# Fitting an antibody to a spider toxin

The target is U3-aranetoxin-Ce1a from Caerostris extrusa, and the binder is an antibody Fv of 223 residues. Every structure and binding effect described here comes from computation, and none has been measured.

Target sequence: YGDCKKNSDCKAGECCVNTPPFARSTCQKYLQQGEFCAHMGKYNPLGKYINMCPCGKGLKCQLKDVSGPLALFRSRMLTCV

Starting design: VH: QVQLQESGPGLVKPSETLSLTCTVSGFNILGSPLHWVRQAPGKGLEWLGVILFFGLTAYNTPFTSRLTISVDTSKNQFSLKLSSVTAADTAVYYCARETGGGLLHWGQGTLVTVSS VL: EIVLTQSPDFQSVTPKEKVTITCRASQSVGSELHWYQQKPDQSPKLLIKHRSESASGIPSRFSGSGSGTDFTLTINSLEAEDAATYYCQQDGSSSLTFGQGTKLEIK

Computed backbone of the complex, before any changes:
């Protein structure tokens, strides 16, 4: 686990993520069930993701009905299911 | 292996700004709702606010005029600033991560004393 | 704001007994009620989420029940290590609030 330039530099179950404006990219785990996937990164020509990995194997990023303080962010409340 | 750790000054003078930082690891800071909660000595838990993504925030009503929560993705940190503090703001301050309902991961807490 | 009122405030209990703590919300919170344990000088620990779901690694002697406005945390066979303060917490409205706490001590 460490620096990467593309997804293939990372272990199984990880993807290469860059969070602009920073040049350094790191291997991160694919999102697990129940994790928020709003701002899920775009795949780019360099073979890496921006901001965060997508949902892991067999999971989809879908809108979650939320209550409480998070309801203020309703349209942004996507989770891996 | 998820970890949250609060840091900042333990003593703040009245009328000044209390500033704390929570350093996180083991998860992507952008994808988790991150909360500040405090506990005055001998008292119960009091929620201060939450941040998600790059700066979507919601604050507990009594604090809306004094509280700012922010995130710095380059440092894996999110921060609390509470302005115009008084002795009533003396408390242990916790950062916490929400996962699948409820606050699952907590920092150890840091005591902040407001005193002259 | 939704106020959570816990009962009792304090209880002295004997090991192996069943302990029941209640939490009443001033308005319905649906199933958005969670329970925490806090031992002296420690951070709160999530026990029960969404009324009745055990958090990861929580002993089976802890259970939650209820709905709407009336909720219960049950410890079926108290252990000495369960001496702590217990909090309910709701996030079923625009605010997040905690109950005032219930302190359990061992006789």
């Amino acid at each position: 686990y460490g620096d990467c330039k593309k997804n293939s530099d990372c272990k199984a179950g990880e993807c290469c993520v860059n969070t602009p404006p920073f040049a350094r990219s790191t291997c991160q785990k694919y999102l697990q069930q129940g994790e928020f996937c709003a701002h899920m990164g775009k795949y780019n020509p360099l073979g890496k993701y921006i901001n965060m990995c997508p949902c892991g194997k067999g999971l989809k990023c879908q809108l979650k009905d939320v209550s409480g303080p998070l309801a203020l962010f309703r349209s942004r409340m996507l989770t891996c299911v | 292996q998820v970890q949250l750790q609060e840091s900042g000054p333990g003593l703040v003078k009245p009328s000044e700004t209390l500033s704390l930082t929570c350093t996180v690891s083991g998860f992507n800071i952008l994808g988790s709702p991150l909360h500040w909660v405090r506990q005055a000595p001998g008292k119960g838990l009091e929620w201060l606010g939450v941040i998600l993504f790059f700066g979507l925030t919601a604050y507990n009503t009594p604090f809306t005029s004094r509280l700012t929560i922010s995130v710095d993705t380059s440092k894996n940190q999110f921060s609390l600033k509470l302005s115009s503090v008084t002795a009533a703001d003396t408390a242990v301050y916790y950062c916490a991560r929400e996962t699948g309902g409820g606050l699952l991961h907590w920092g150890q807490g840091t005591l902040v004393t407001v005193s002259s | 704001e939704i106020v959570l009122t816990q009962s009792p405030d304090f209880q002295s209990v004997t090991p192996k007994e069943k302990v029941t703590i209640t939490c009443r919300a001033s308005q319905s919170v649906g199933s958005e009620l969670h329970w925490y344990q806090q031992k002296p000088d420690q951070s709160p620990k999530l026990l029960i989420k969404h009324r009745s779901e055990s958090a990861s690694g929580i002993p089976s002697r802890f259970s939650g029940s209820g709905s709407g406005t009336d909720f219960t945390l049950t410890i079926n066979s108290l252990e000495a290590e369960d001496a702590a303060t217990y909090y309910c917490q709701q996030d079923g409205s625009s605010s997040l609030t905690f109950g005032q706490g219930t302190k359990l001590e061992i006789k």

HC and LC mark the binder's heavy and light chains, and residues without either label belong to the target. Numbering runs sequentially along each chain rather than following an antibody scheme.

The starting design spans two patches. One is a mostly hydrophobic region around a short helix. HC Trp47 and LC Leu96 rest on Pro69, HC Pro33 and HC Val50 meet Leu70, and HC Leu52 lies against Met77. Just before the helix, the light chain hydrogen-bonds to Ser67 and Gly68.

The other patch is more polar and consists mainly of loops. HC Arg97 forms a salt bridge with Glu35, HC Gly31 pairs its backbone with that of Phe36, and HC Asn28 hydrogen-bonds to Gln28 and Asn51.

Each trial applies script-chosen substitutions to the best design so far, the incumbent.

## Trial 1: HC Pro33→Ile + HC Phe53→Tyr

HC Pro33 sits against Phe36 and Leu70, while HC Phe53 contacts Phe36, Ala38 and Arg76. With this pair on the binder, predicted binding is down against the incumbent. The variant has no reliable pose. Losing proline's rigidity or adding a hydroxyl near Phe36 could each be responsible.

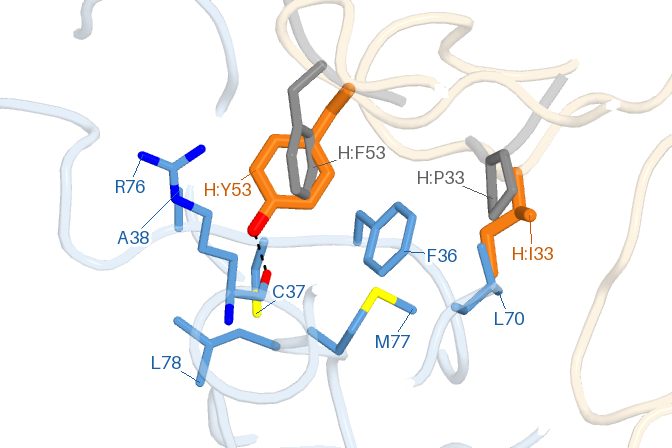
HC Pro33→Ile + HC Phe53→Tyr near Phe36, Leu70 and Arg76, with old side chains in gray, new ones in orange and target residues in blue. Each close-up shows one of several predicted models, with close polar atoms joined by dashes; the discussion ignores those that don't recur across predictions.

## Trial 2: HC Leu56→Tyr + HC Thr57→Phe

HC Leu56 leans on Phe73 and Arg76, and HC Thr57 grazes Phe73. So modified, the binder is predicted to bind about as before, and the incumbent stays.

The tyrosine keeps leucine's partners, and the phenylalanine only brushes Leu70 and Phe73. Elsewhere, HC Leu30 picks up Met52 and HC Thr73 picks up Thr19, while HC Phe54 loses Asn51. The rings seem to add little useful packing.

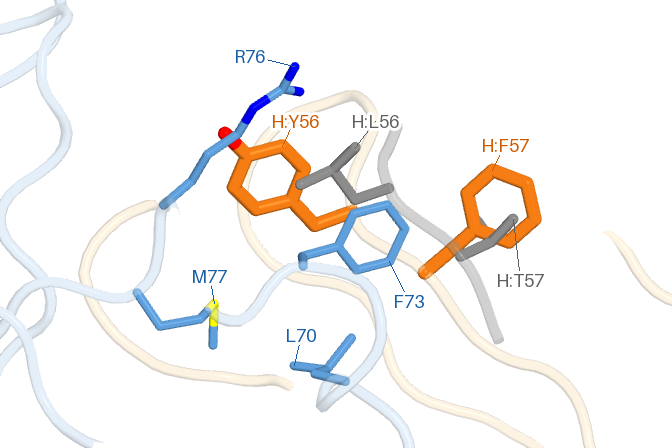
HC Leu56→Tyr + HC Thr57→Phe beside Leu70, Phe73 and Arg76.

## Trial 3: HC Thr57→Trp + LC Leu96→Phe

HC Thr57 lies at the edge of Phe73, and LC Leu96 covers Pro69. With both substitutions present, the modelled hold loosens. The new contacts are uncertain, though either ring may be too bulky beside the helix.

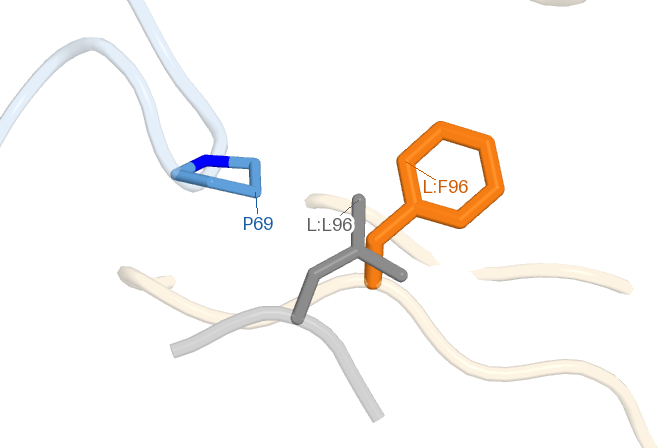
LC Leu96→Phe next to Pro69.

## Trial 4: HC Thr57→Tyr + HC Glu98→Trp

The original residues make only glancing contact, HC Thr57 with Phe73 and HC Glu98 with Leu70. This variant is expected to lose affinity. No dependable pose emerges, which suggests that having a hydrophobic neighbor does not guarantee room for an aromatic ring.

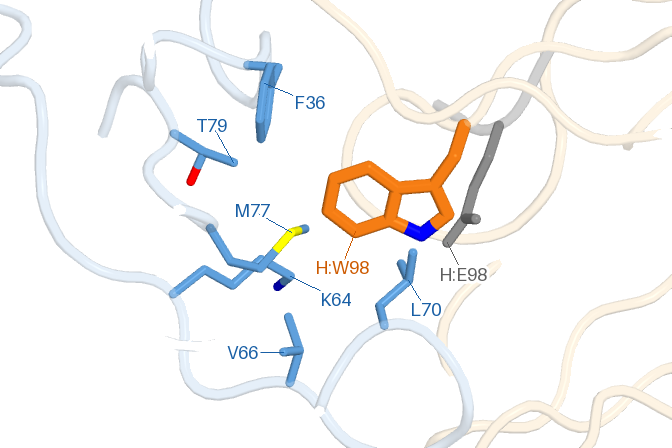
HC Glu98→Trp with Phe36, Val66, Leu70 and Met77.

## Trial 5: HC Asn28→Ser + HC Gly31→Ala

HC Asn28 hydrogen-bonds to Gln28 and the Asn51 backbone, and HC Gly31 to the Phe36 backbone. Computed binding falls relative to the incumbent. Serine may be too short to keep asparagine's bonds, but the pose is unresolved and the two effects cannot be separated.

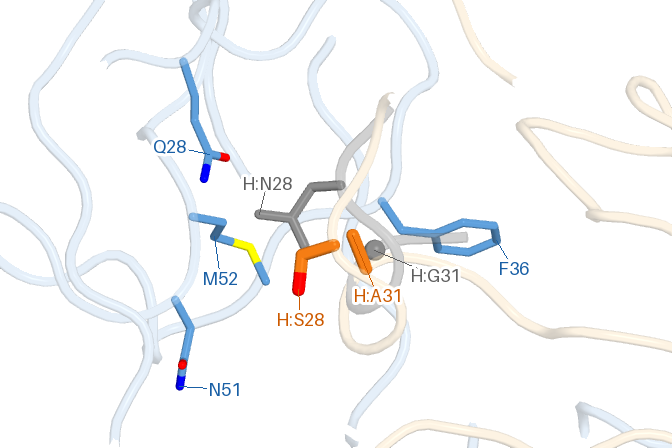
HC Asn28→Ser + HC Gly31→Ala near Gln28, Phe36 and Asn51.

## Trial 6: HC Pro33→Met + LC Asp91→Ser + LC Ser93→Leu

HC Pro33 touches Phe36 and Leu70. Both light-chain residues bond to Gly68 through their backbones, and LC Asp91 also bonds to Ser67. The binder is now predicted to engage the target less readily. Its placement is unclear. Backbone bonds depend on loop shape, which any of these substitutions might disturb.

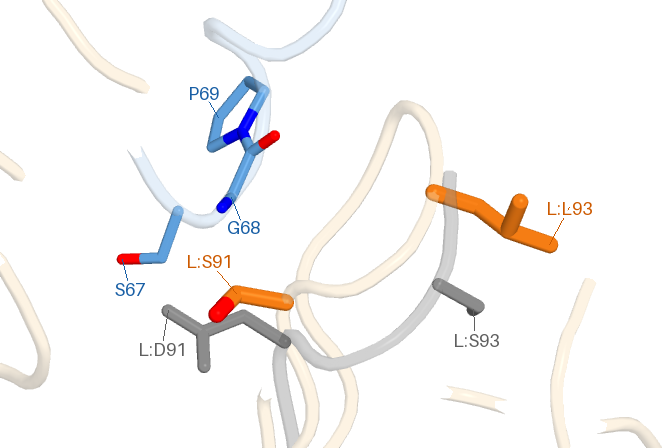
LC Asp91→Ser + LC Ser93→Leu alongside Ser67, Gly68 and Pro69.

## Trial 7: HC Val50→Ile + HC Leu56→Phe

HC Val50 meets Leu70, and HC Leu56 meets Phe73 and Arg76. Once both are enlarged, the predicted grip weakens. There is no trustworthy structure to inspect. A ring at HC 56 is tolerated in trial 2, so suspicion leans toward isoleucine crowding Leu70.

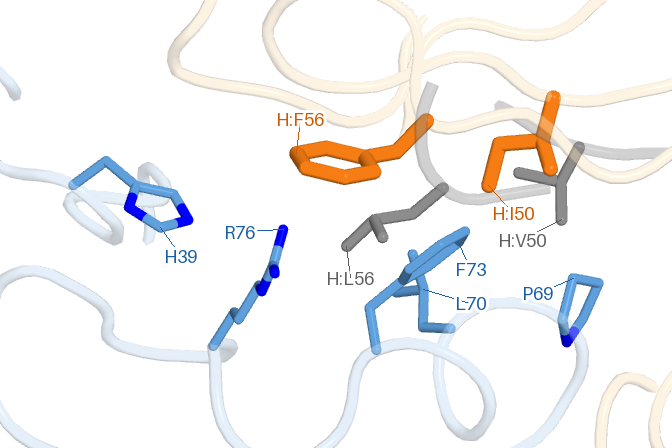
HC Val50→Ile + HC Leu56→Phe near Pro69, Leu70, Phe73 and Arg76.

## Trial 8: HC Asn28→Ser + HC Leu52→Ala

HC Asn28 bonds to Gln28 and Asn51, while HC Leu52 rests on Met77. The variant loses predicted affinity. It cannot be placed with confidence, and shortening both side chains plausibly removes contacts without replacing them.

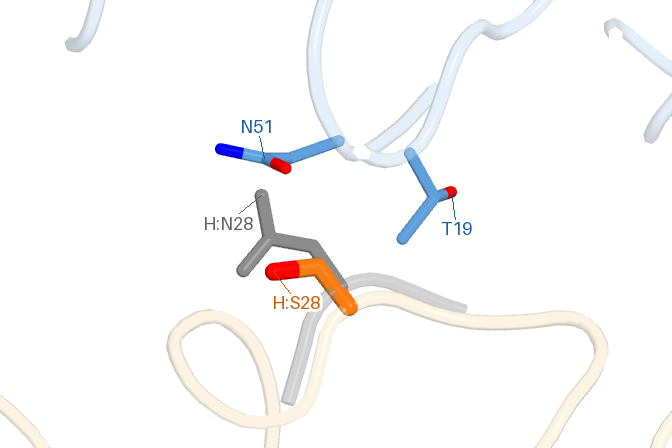
HC Asn28→Ser with Thr19 and Asn51, the old binder overlaid on the new pose.

## Trial 9: HC Leu52→Tyr + LC Glu32→Asn

HC Leu52 contacts Met77, and LC Glu32 just reaches Ser67. With these substitutions, modelled binding drops below the incumbent's. The geometry is unsettled. Tyrosine may fit poorly in leucine's space, or the shorter, neutral asparagine may serve Ser67 less well.

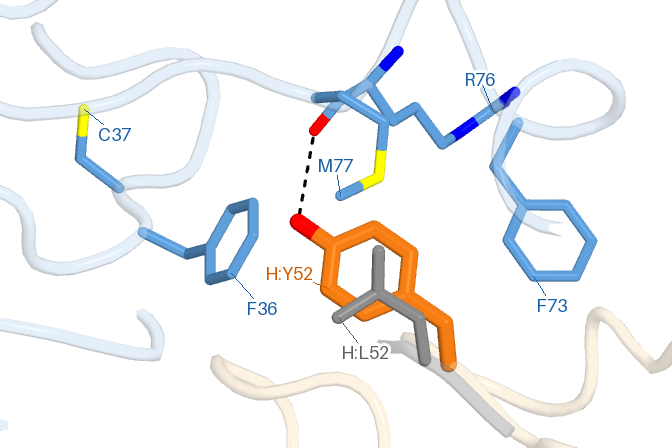
HC Leu52→Tyr among Phe36, Phe73, Arg76 and Met77.

## Trial 10: HC Leu52→Trp + LC Leu96→Ile

The two leucines cover Met77 and Pro69, respectively. The altered binder is computed to bind less readily, and it has no convincing pose. Alanine, tyrosine and tryptophan at HC 52 have now all appeared in losing variants. That hints at a preference for leucine's size, although each comes with a second substitution.

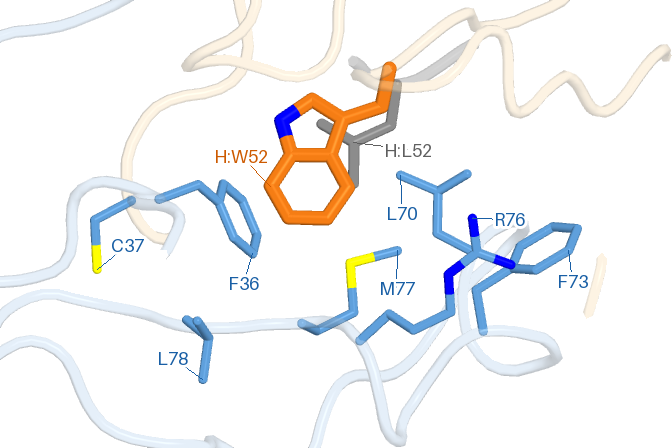
HC Leu52→Trp among Phe36, Leu70, Phe73 and Met77.

## Trial 11: HC Gly31→Ala + HC Phe53→Gln

HC Gly31 makes its backbone bond with Phe36, and HC Phe53 lies against Phe36, Ala38 and Arg76. With this pair present, the predicted hold tightens, and the variant becomes the incumbent.

Alanine keeps the backbone bond and adds packing against Glu35. Glutamine gives up the ring's contacts and only skims Arg74 and Met77. Across the interface, LC Glu32 now packs against and hydrogen-bonds to Ser67, and LC Ser94 meets Leu72. Removing the ring may let the binder settle differently while the new methyl fills a small gap, but neither substitution is tested alone.

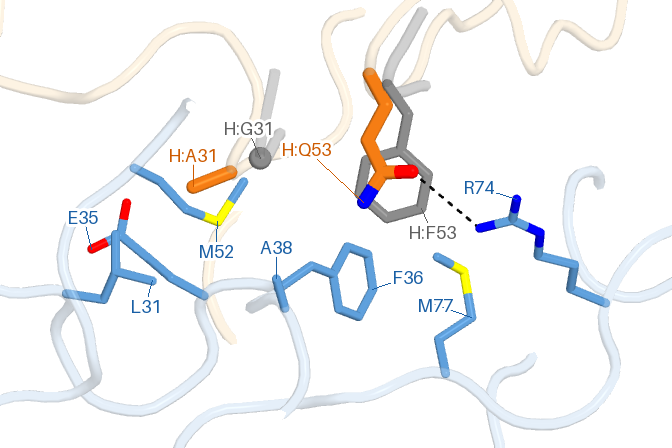
HC Gly31→Ala + HC Phe53→Gln with Glu35, Phe36, Arg74 and Met77.

## Trial 12: HC Asn28→Ser + LC Ser94→Asn

In the new incumbent, HC Asn28 bonds to Gln28 and Asn51 and also touches Met52, while LC Ser94 sits on Leu72. The variant is predicted to lose a great deal of affinity. Its contacts cannot be read reliably. A larger polar amide may suit Leu72 poorly, on top of any bonds lost at HC 28.

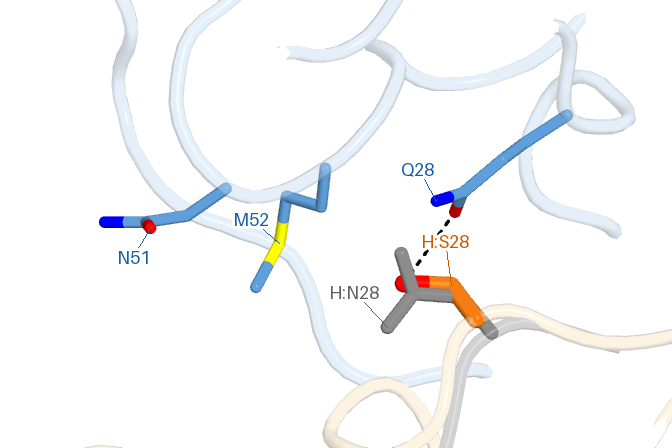
HC Asn28→Ser beside Gln28, Asn51 and Met52.

## Trial 13: HC Asn28→Ser + HC Ser32→Asn + LC Ser94→Thr

HC Asn28 engages Gln28, Asn51 and Met52, HC Ser32 grazes Glu35, and LC Ser94 contacts Leu72. With this trio on the binder, predicted binding is up, and all three substitutions carry forward.

HC Asn32 hydrogen-bonds to Glu35 and packs against it, LC Thr94 stays on Leu72, and HC Ala31 gains Leu31. HC Ser28 retains only faint contacts, and LC Glu32 loses its bond to Ser67. Since HC Asn28→Ser also appears in three losing variants, the gain more likely comes from the amide reaching Glu35, threonine's extra methyl near Leu72, or both.

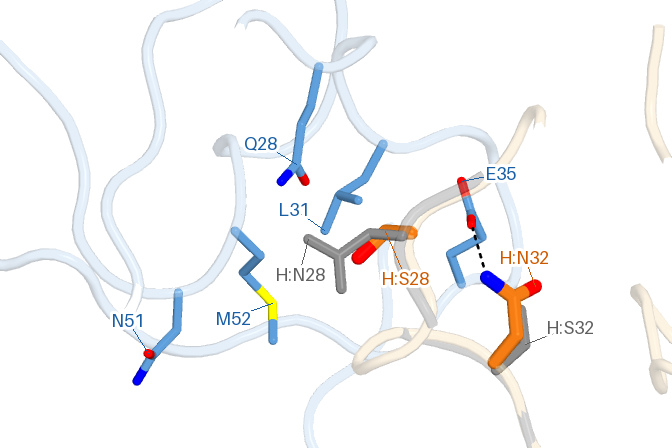
HC Asn28→Ser + HC Ser32→Asn near Gln28, Leu31, Glu35 and Met52.

## Trial 14: HC Phe54→Tyr + LC Thr94→Ser

HC Phe54 lies on Asn51, and LC Thr94 on Leu72. The binder is now expected to bind far less readily, and no clear pose is found. Serine at LC 94 serves in earlier incumbents, which casts suspicion on the tyrosine hydroxyl, though the lost methyl may matter too.

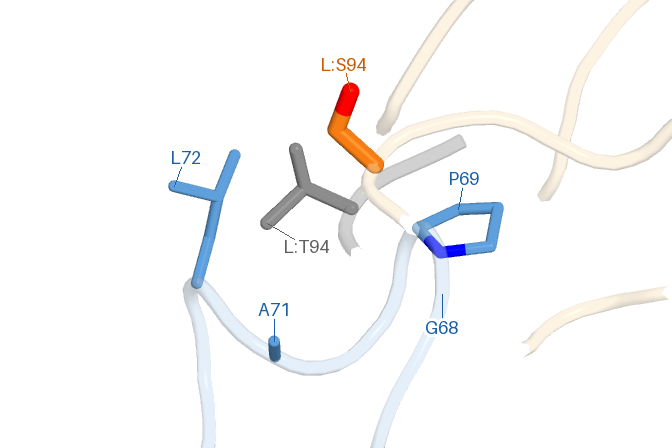
LC Thr94→Ser with Gly68, Pro69, Ala71 and Leu72.

## Trial 15: HC Ala31→Val + LC Ser95→Met

HC Ala31 nestles against Leu31 and Glu35 while bonding to the Phe36 backbone. LC Ser95 brushes Gly68 and Pro69. With both replaced, the modelled hold loosens sharply. The arrangement is uncertain, but branched valine could pry the backbone bond apart, or methionine could crowd the start of the helix.

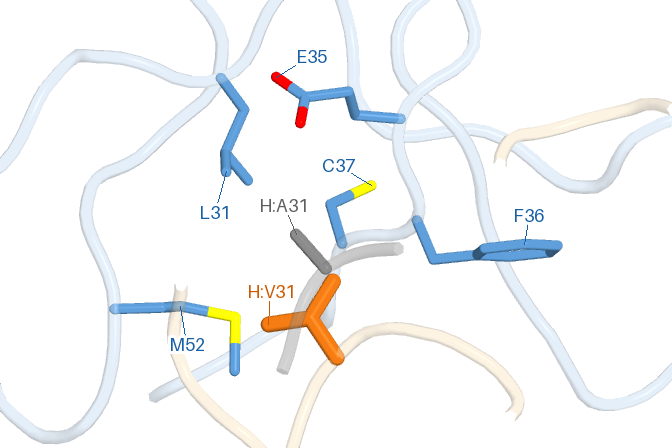
HC Ala31→Val beside Leu31, Glu35 and Phe36.

## Trial 16: HC Gly100→Leu + LC Leu96→Ile

HC Gly100 has no consistent target contact, and LC Leu96 rests on Pro69. The variant gains slightly in predicted affinity and takes over as the incumbent.

The new leucine reaches Gln33 and Gly34, and the isoleucine keeps Pro69 covered. LC Ser93 loses its backbone bond with Gly68, which may offset some of the added packing. That isoleucine is tolerated here also points toward tryptophan as the problem in trial 10.

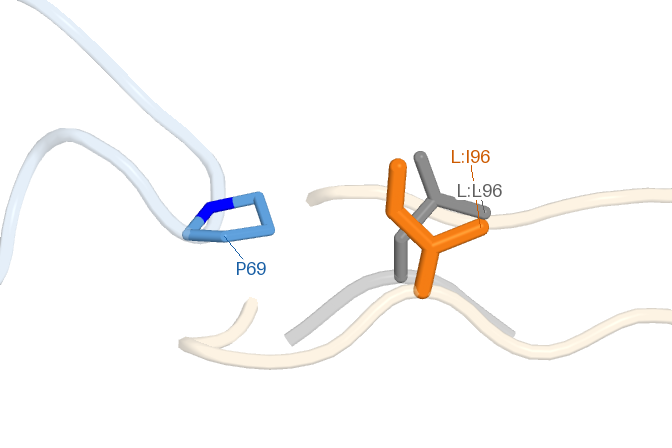
LC Leu96→Ile next to Pro69.

## Trial 17: HC Ser28→Tyr + HC Val50→Gln

HC Ser28 lightly touches Gln28, Leu31, Glu35 and Met52, and HC Val50 now only skims Pro69 and Leu70. Computed binding is far down against the incumbent. With no firm pose, the cause is open: tyrosine may be too large, or glutamine too polar beside the helix.

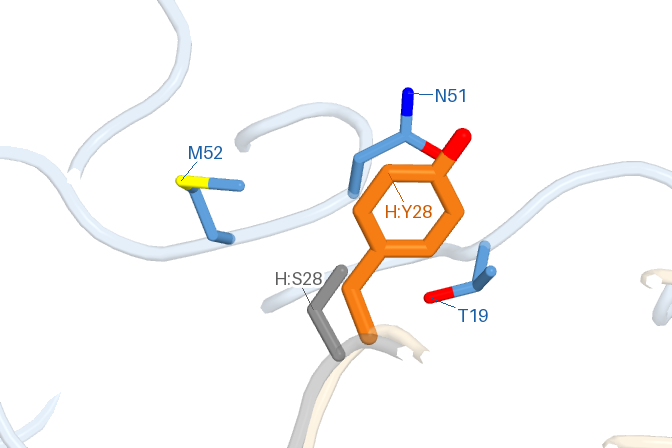
HC Ser28→Tyr with Thr19, Asn51 and Met52, the old binder overlaid on the new pose.

## The resulting design

The best design comes from trial 16. It carries HC Asn28→Ser + HC Gly31→Ala + HC Ser32→Asn + HC Phe53→Gln + HC Gly100→Leu + LC Ser94→Thr + LC Leu96→Ile. It is predicted to bind far better than the starting design, with moderate confidence in the modelled interface.

Final design: VH: QVQLQESGPGLVKPSETLSLTCTVSGFSILANPLHWVRQAPGKGLEWLGVILQFGLTAYNTPFTSRLTISVDTSKNQFSLKLSSVTAADTAVYYCARETLGGLLHWGQGTLVTVSS VL: EIVLTQSPDFQSVTPKEKVTITCRASQSVGSELHWYQQKPDQSPKLLIKHRSESASGIPSRFSGSGSGTDFTLTINSLEAEDAATYYCQQDGSTSITFGQGTKLEIK

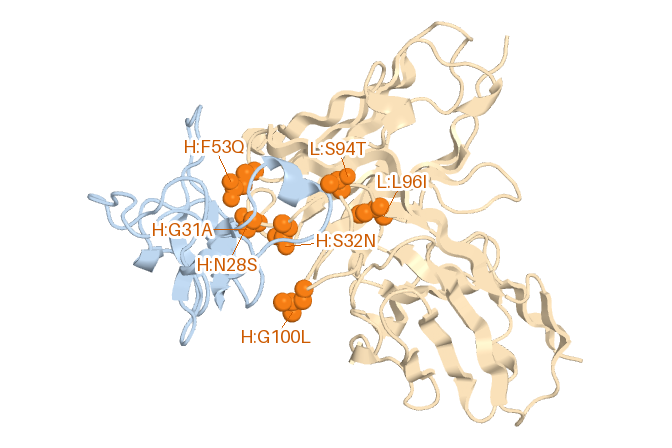
The whole final complex, with the target in pale blue, the binder in pale orange and side chains that differ from the start as orange spheres.

## What this target wants

Along the loop from Leu31 to Phe36, the predictions favor close packing and polar partners for Glu35. That means a small alanine at HC 31 with its backbone bond to Phe36, a hydrogen-bonding asparagine at HC 32, and the salt bridge from HC Arg97. Leucine at HC 100 extends coverage to Gln33 and Gly34, while HC Leu30 and HC Phe54 cover nearby Asn51.

Around the helix, they favor mostly compact, nonpolar side chains. HC Pro33 and HC Leu52 bridge Phe36 and Leu70, with the leucine also reaching Met77. LC Ile96 and HC Ala58 join the framework's HC Trp47 on Pro69, and LC Thr94 meets Leu72. The LC Asp91 backbone holds Gly68, and the final model again shows LC Glu32 bonded to Ser67.

The predictions give no support to adding aromatic bulk, since no variant that introduces an aromatic residue improves on its incumbent. They also discourage replacing HC Pro33, HC Val50 or HC Leu52, or going beyond alanine at HC 31. Because every trial combines substitutions, these preferences are firmer for the combinations than for any single residue.